# Refining a minibinder against SecA

A protein surface that mixes nonpolar patches with charged groups poses a chemical problem: a binder has to cover the patches closely while leaving each charge with water or a partner. The site considered here sets alanines, leucine and aromatic rings among arginines and acidic residues. It belongs to a bacterial protein annotated as the protein export ATPase SecA, and the sequence may represent a single domain.

Target sequence: MDLIETERLVLRQQTLEDAAFILALMNDPEWFRYIGDRGIRTYEEARAYIQEGALKMYDRHDFGLYLMELKGDRTPVGICGLIKRDSLDDVDLGFALARAYRGNGYAREAAAATVAYARDVVGLCRVVAIVSPDNTDSLRLLEGLGFSFERLIDYPTGDRVNLLALAI

Starting minibinder, 86 residues: HESGYEFFKKEFEKNYGLDFDKMMKGLVEDYKSGAMSLDDLKAIMVVFAQLIFGDASELKEAAKEAKDVEELKEAIDAFVEKLLSQ

This is the structural model for those sequences.
């Protein structure tokens, strides 16, 4: 299990024991607005989602979406990591915070460390990010990390979204 | 006045368009069947409380003493009642 460590956070691989946190995160109104509703409504469905998603990605690529925890008490606060989609040539950066932990700079802190991990451990020369045009907070975060707009793409939900890119 | 537990349920449903009673029924059935331990159920409730209220460390400690689902519900009730009184 790979760990990324920052000033305040630890990023670790998800396990099936994270299903309650993932269920709540996926059913947050901001998740519905910017990421989409996958119809996951029960603890068992969330366990299956982790098994078929994050755990398979770690097995296939040695990276994926990690669980973000506060260093001190290991409180889960969000997810952040790298995603390889069949629909994209490049690996993309993804992040989301639970509502209670927004506004503390955690997403920026985790995303910056994940970009460094992508460069130094995974060995990528380029990372992209997919962001809804109206997700102003995420756009600002990504631009602050040096990402720049590259093109519009079609998201699986049918929406047109921004693809931002960063050379690393 | 609604109980702390009922407040917790309402906040959960307000924040996450999930049917709390249906979800809890399933979790309790898993506990009673042996598919899930009481400690697992405690951890799940602590996660939900943390997501709603930000800090559930007092609930985590109080839940250690719960011997069944009813005592766990009582611990949640007391935790939320204390928060609301602050």
């Amino acid at each position: 299990m790979d760990l990324i460590e920052t000033e305040r956070l630890v990023l670790r691989q998800q396990t099936l024991e994270d299903a309650a946190f993932i269920l709540a995160l996926m059913n947050d109104p901001e998740w519905f607005r910017y990421i989409g509703d996958r119809g996951i409504r029960t603890y068992e469905e969330a366990r299956a989602y982790i098994q078929e998603g994050a755990l398979k990605m770690y097995d296939r690529h040695d990276f994926g979406l990690y669980l973000m925890e506060l260093k001190g008490d290991r409180t889960p606060v969000g997810i952040c990591g790298l995603i390889k989609r069949d629909s994209l040539d490049d690996v993309d950066l993804g992040f989301a915070l639970a509502r209670a932990y927004r506004g503390n700079g955690y997403a920026r802190e985790a995303a910056a460390a994940t970009v460094a991990y992508a460069r130094d451990v995974v060995g990528l020369c380029r990372v992209v990010a997919i962001v809804s045009p109206d997700n102003t907070d995420s756009l600002r975060l990504l631009e602050g990390l040096g990402f720049s707009f590259e093109r519009l793409i079609d998201y699986p939900t049918g929406d047109r979204v921004n693809l931002l890119a960063l050379a690393i | 006045h609604e109980s702390g537990y009922e407040f917790f349920k309402k906040e959960f449903e307000k924040n996450y368009g999930l049917d709390f009673d249906k979800m809890m029924k399933g979790l309790v059935e898993d506990y009673k069947s042996g598919a899930m331990s009481l400690d697992d159920l405690k951890a799940i409730m602590v996660v939900f409380a943390q997501l709603i209220f930000g800090d559930a460390s007092e609930l985590k400690e109080a839940a250690k003493e719960a011997k069944d689902v009813e005592e766990l519900k009582e611990a949640i009730d007391a935790f939320v009642e204390k928060l609301l009184s602050q």

All structures and binding effects described here come from computation rather than experiment. Each trial mutates the baseline, meaning the best design so far, and is compared with it.

## Trial 1: D30E

D30E is predicted to be beneficial and becomes the baseline. In the binder's second helix, D30 lies near a like charge, target E44. Glutamate keeps that charge but also packs against E44, so its extra methylene may add useful contact despite the repulsion.

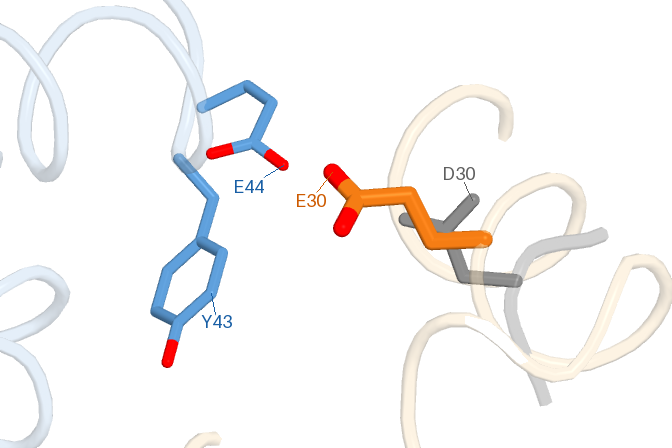
D30E near target Y43 and E44, with the old side chain gray, the new one orange and target residues blue. Here and below, any dashes link polar atoms that lie close in one sampled model; the description keeps to bonds found in a majority of the models.

## Trial 2: F48R

With F48R, predicted affinity decreases sharply, and the mutation is dropped. F48, in the binder's third helix, rests against target A20, whereas the arginine variant cannot be placed reliably on the target. An alanine methyl group offers a charge no partner, which may make arginine costly to bury here.

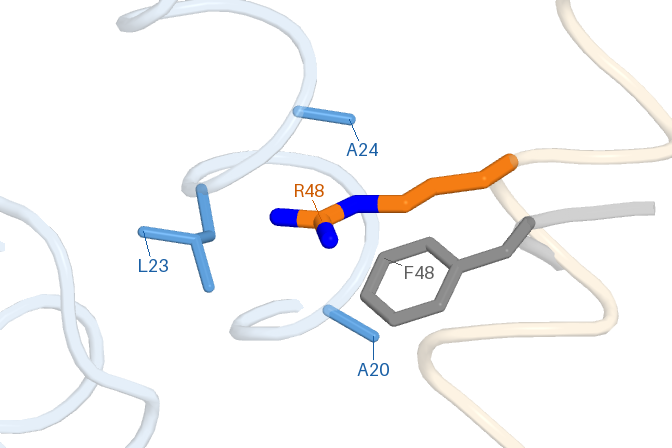
F48R beside target A20, L23 and A24.

## Trial 3: F48V

F48V is computed to be strongly unfavorable, so phenylalanine stays. Again, no dependable binding arrangement emerges. Valine is nonpolar but short and branched, suggesting that the surface around target A20 calls for a particular size or shape as well as hydrophobicity.

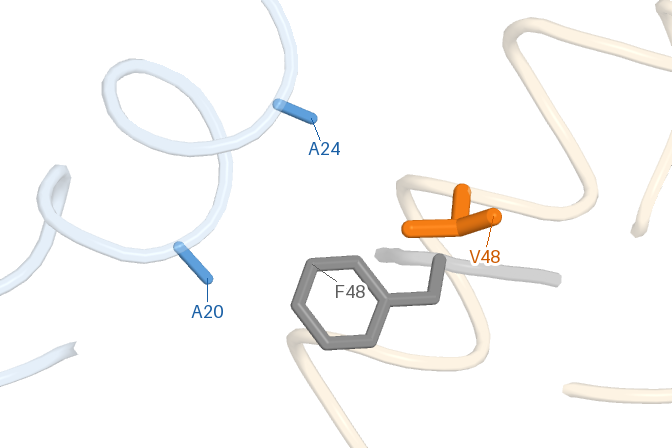
F48V with target A20 and A24.

## Trial 4: M36I

The modelled interface improves with M36I, which is carried forward. Both side chains pack against target Y43 from the loop between the binder's second and third helices. The less flexible isoleucine may lose less freedom on meeting the ring. Binder D40 also ceases to lie near the like charge of target E17, which could contribute.

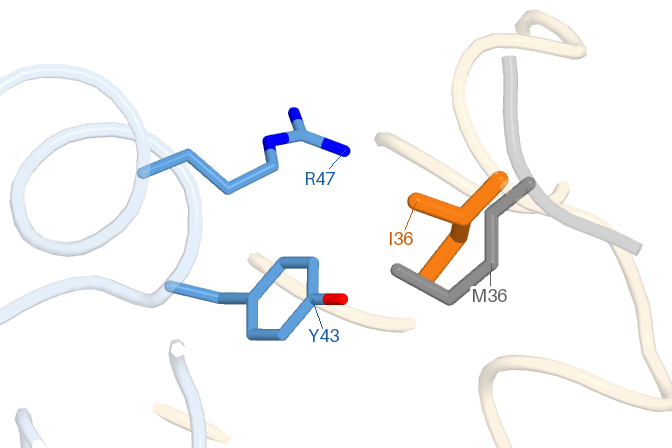
M36I near target Y43 and R47.

## Trial 5: L18Y/E30L/I44R

Predicted binding is greatly reduced by L18Y/E30L/I44R, and none of the three is kept. In the baseline, binder loop residue L18 touches target L23, N27 and R41, while binder E30 now forms a salt bridge with target R47. Binder I44, in the third helix, covers target A20 and Y43.

The variant has no trustworthy placement. Putting a charge on the nonpolar patch under position 44 is a plausible cause, but the three effects cannot be separated.

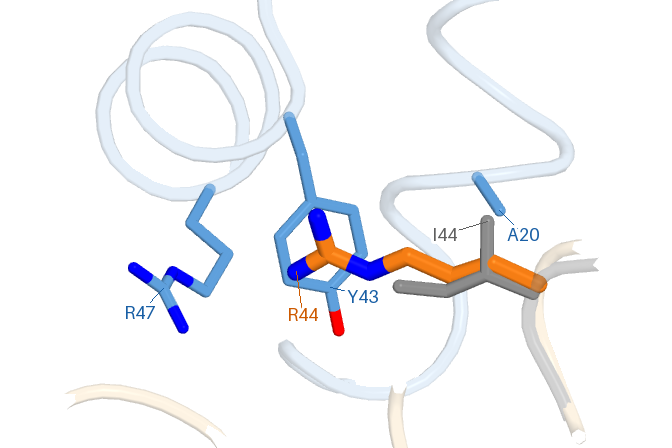
I44R with target A20, Y43 and R47, the variant overlaid on the earlier design's pose.

## Trial 6: N15L

N15L is predicted to be deleterious and is set aside. In the binder's first helix, N15 both packs against target R99 and hydrogen-bonds to it. Leucine preserves only the packing, and a backbone hydrogen bond between binder G17 and target N27 also disappears. The arginine appears to prefer a neighbor that can accept a hydrogen bond.

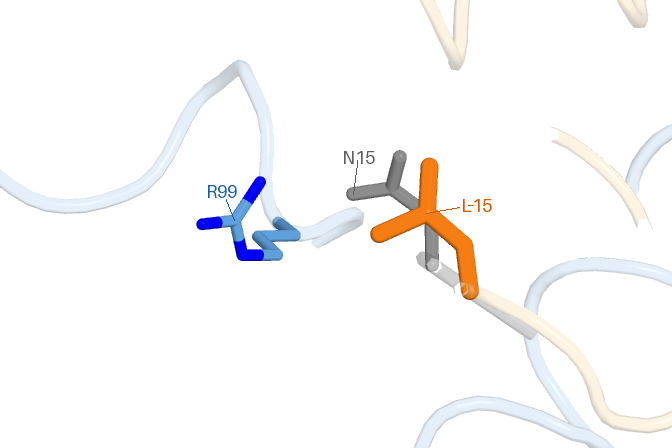
N15L next to target R99.

## Trial 7: Y16T

With Y16T, the modelled interface deteriorates markedly, and the baseline stands. From the binder's first helix, tyrosine spans target A24 and D28, while threonine reaches only A24. The backbone bond from binder G17 to target N27 is lost too. The large ring probably supplies contact area and helps position the adjacent loop.

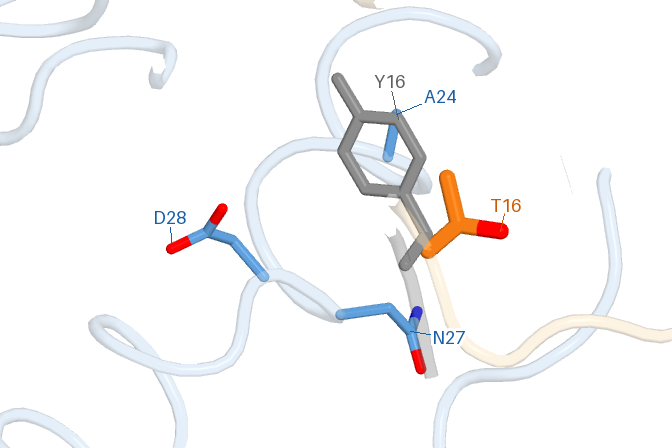
Y16T with target A24, N27 and D28.

## Trial 8: F48L

Predicted affinity decreases with F48L, so it is not adopted. Leucine still touches target A20, but binder I44 and V47 no longer do. Binder F12 gains contact with target A24 and binder E30 with target Y43, while binder D40 again approaches the like charge of target E17. The penalty is smaller than with valine, perhaps because leucine replaces more of the ring's shape.

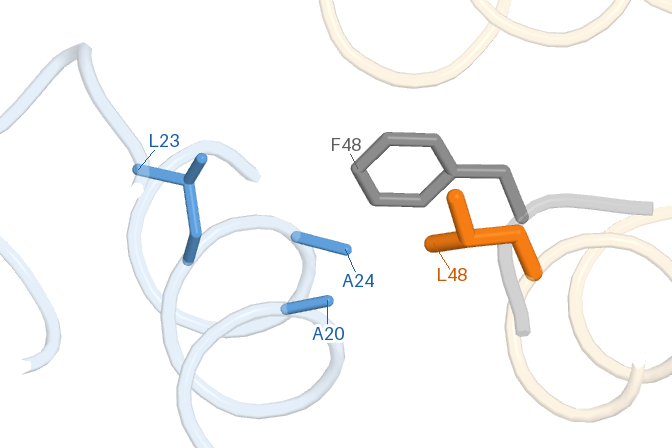
F48L beside target A20, L23 and A24.

## Trial 9: F48Q

F48Q is predicted to be highly deleterious and is discarded. The variant's position on the target is too uncertain for contacts to be read. Glutamine is uncharged, so even a neutral polar group seems a poor substitute for the ring against target A20.

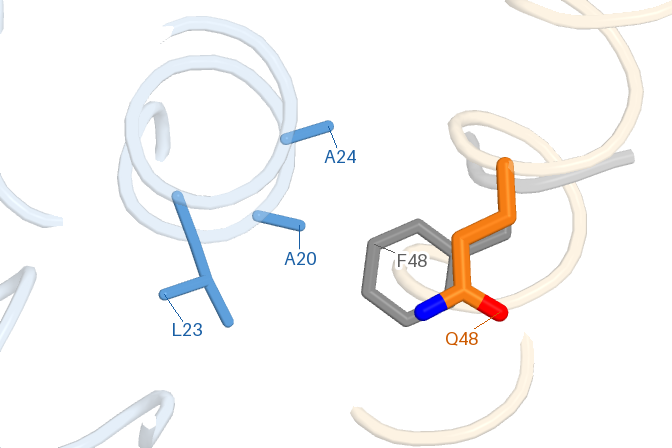
F48Q near target A20, L23 and A24.

## Trial 10: E30G

Predicted binding is essentially unchanged by E30G, and the baseline keeps glutamate. Glycine makes no persistent target contact, giving up both the salt bridge to target R47 and the repulsion from target E44. These effects may roughly cancel, a reminder to consider all of a charge's neighbors.

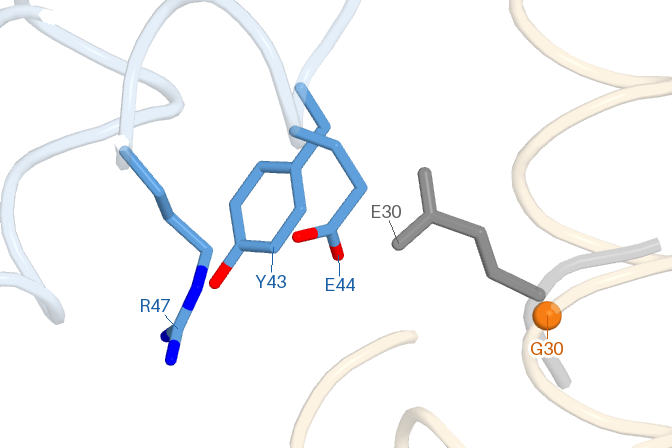
E30G with target Y43, E44 and R47.

## Trial 11: D40E

D40E is computed to be favorable and joins the baseline. Neither residue makes a lasting target contact from this position in the binder's third helix, so contacts do not explain the gain. Glutamate generally suits helices better than aspartate, which is one possible contribution.

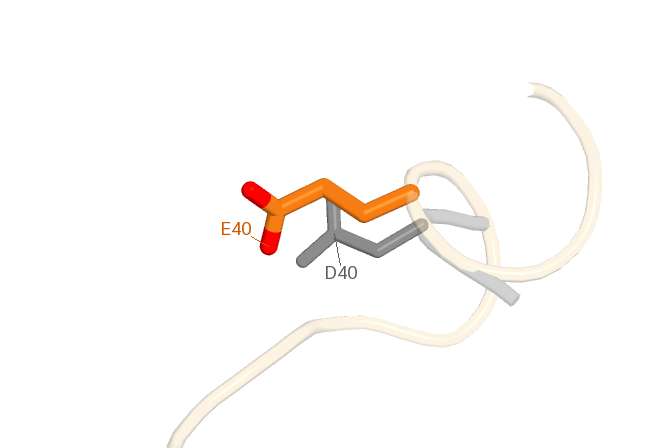
D40E, with no target residue close enough to be drawn.

## Trial 12: G17K

Predicted affinity increases with G17K, and lysine is retained. This binder loop position keeps its backbone hydrogen bond to target N27, and the new side chain lies against target P29 and F32. Lysine's charge sits at the end of a hydrocarbon chain, and that chain probably helps by covering the two nonpolar rings.

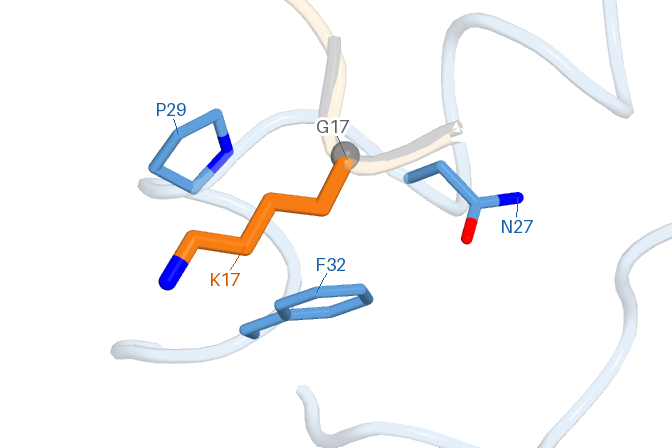
G17K beside target N27, P29 and F32.

## Trial 13: N15Q/M23F/I44V

The modelled interface improves with N15Q/M23F/I44V, and all three enter the baseline. Binder Q15 preserves the hydrogen bond to target R99. In the binder's second helix, F23 keeps methionine's contact with target L23 and adds target R41, whose flat charged group can pair well with an aromatic ring. Binder V44 holds on to target A20 and Y43 and also meets target L23.

Nearby contacts shift as well. Binder Y16 trades target A24 for N27, binder L18 gains target F32, and binder L27 gains target T42. Binder K17 loses its backbone bond to target N27 and its contact with target F32. The gain cannot be assigned to any single mutation.

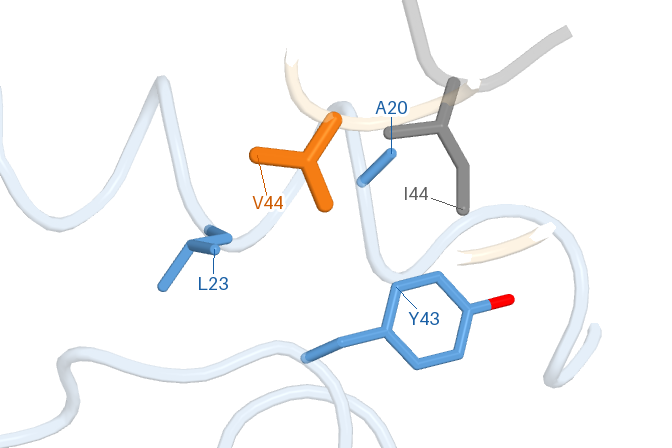
I44V with target A20, L23 and Y43.

## Trial 14: E40Q

E40Q is predicted to be neutral, leaving the baseline as it is. By now, binder E40 packs against target Y43 and forms a salt bridge with target R47. Glutamine keeps only the packing. The backbone of binder A35 also loses its hydrogen bond to target R47, while binder I36 gains contact with target E44. Either the links to R47 add little, or the new packing offsets their loss.

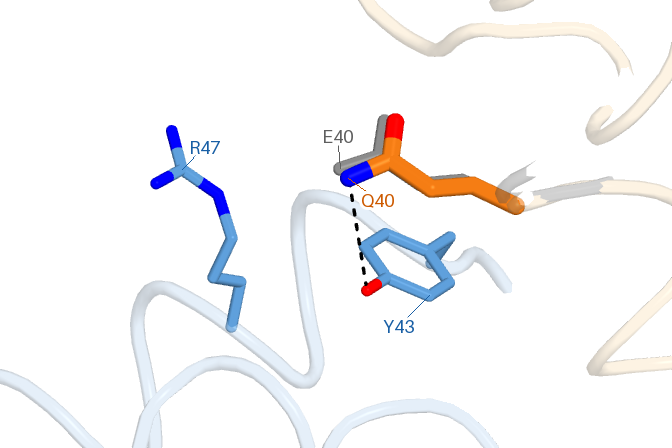
E40Q near target Y43 and R47.

## Trial 15: F48I

F48I greatly reduces predicted binding and is rejected. In this baseline, binder F48 rests on target A24, whereas isoleucine finds no stable contact. Binder Y16, K17 and L18 rearrange their contacts, and binder F23 loses target R41. Isoleucine, like valine, branches close to the backbone and probably cannot fill the space the ring occupies.

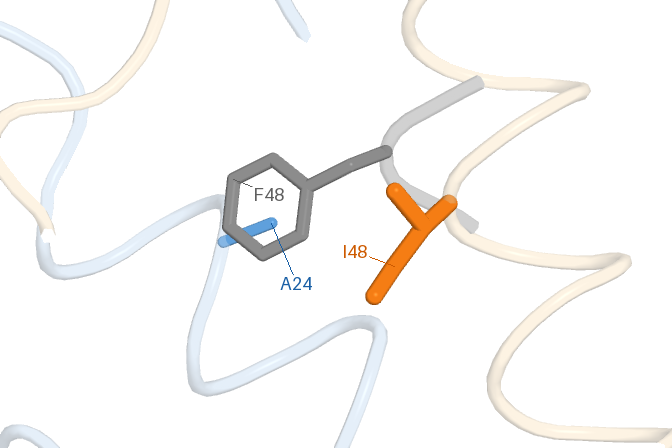
F48I next to target A24.

## Trial 16: V44W

V44W is computed to be highly unfavorable, so valine remains. Tryptophan keeps the contacts with target A20, L23 and Y43 and adds A19. Binder K17 regains target N27 and P29, but binder Y16 exchanges target N27 and D28 for A24, and binder L18 loses target F32. The bulky ring may unsettle the surrounding fit even though it touches more of the target.

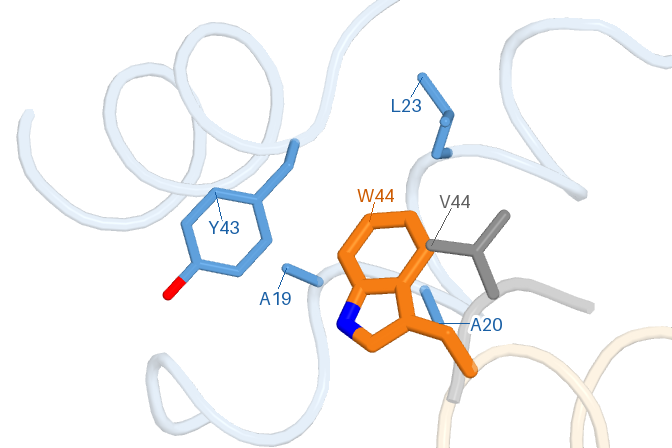
V44W among target A19, A20, L23 and Y43.

## Trial 17: E40Y

With E40Y, predicted affinity decreases steeply, and the mutation is not kept. Tyrosine gives up the salt bridge to target R47, packs against target E17 and Y43, and hydrogen-bonds to Y43 and the E17 backbone.

The whole binder shifts, gaining some contacts but separating its Y16, L18 and F23 from target D28, F32 and R41, respectively. Accommodating the ring seems to cost more across the interface than its local bonds return.

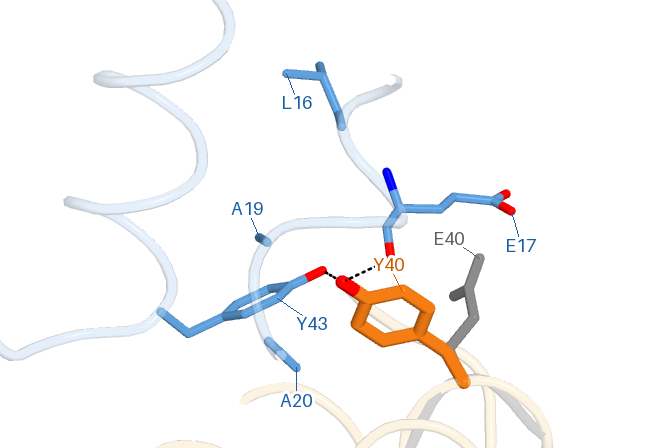
E40Y with target L16, E17, A19, A20 and Y43, the old binder overlaid on the new pose.

## Trial 18: E40S

E40S leaves predicted binding about unchanged, and glutamate stays. Like glutamine, serine touches target Y43 without the salt bridge, binder I36 gains target E44, and binder A35 loses its bond to target R47. Neither negative charge nor length appears essential here, which points to bulk as tyrosine's likely problem.

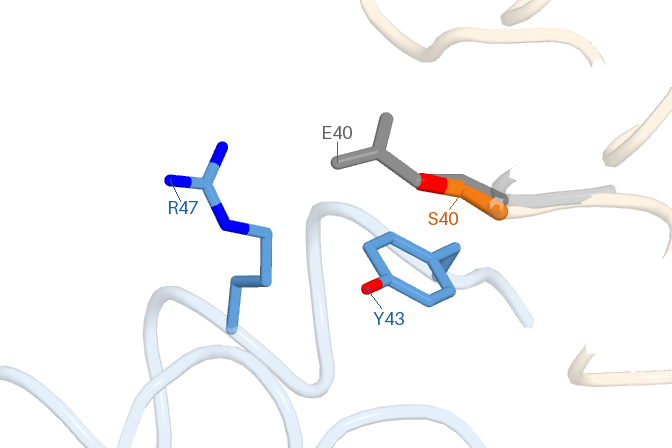
E40S near target Y43 and R47.

## The final design

The best design is the one from trial 13, carrying N15Q/G17K/M23F/D30E/M36I/D40E/I44V. Its predicted binding is greatly improved over the start, and its interface is modelled with confidence.

Final sequence: HESGYEFFKKEFEKQYKLDFDKFMKGLVEEYKSGAISLDELKAVMVVFAQLIFGDASELKEAAKEAKDVEELKEAIDAFVEKLLSQ

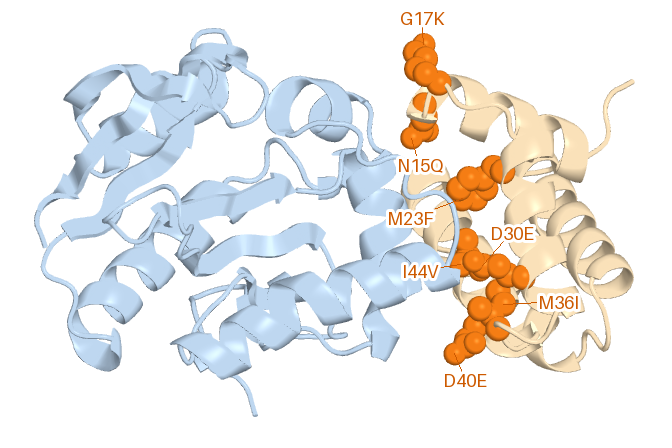
The final complex, with the target pale blue, the binder pale orange and side chains that differ from the start shown as orange spheres.

## What this target wants from a binder

The predictions favor closely fitted nonpolar side chains over target A20, F21, L23 and A24, supplied by binder F23, V44, V47 and F48. Position 48 prefers phenylalanine to every replacement tried, while position 44 suits a compact branched residue, valine or isoleucine. Binder L27 and I36 extend this packing onto target Y43, and binder Q50 and L51 meet target Y101, although positions 27, 47, 50 and 51 are untested.

Along the binder's first helix and the following loop, the models favor an amide at 15 to hydrogen-bond with target R99, tyrosine at 16 against target N27 and D28, and lysine over glycine at 17. Binder L18 adds contact with target N27, F32 and R41.

Salt bridges to target R47 appear dispensable. Glutamate is preferred to aspartate at binder positions 30 and 40, yet glycine at 30 and glutamine or serine at 40 are predicted to do about as well.

The predictions argue against polar or smaller aliphatic residues at binder position 48, leucine at 15, threonine at 16, and bulky rings at 40 or 44, even when those rings make new contacts.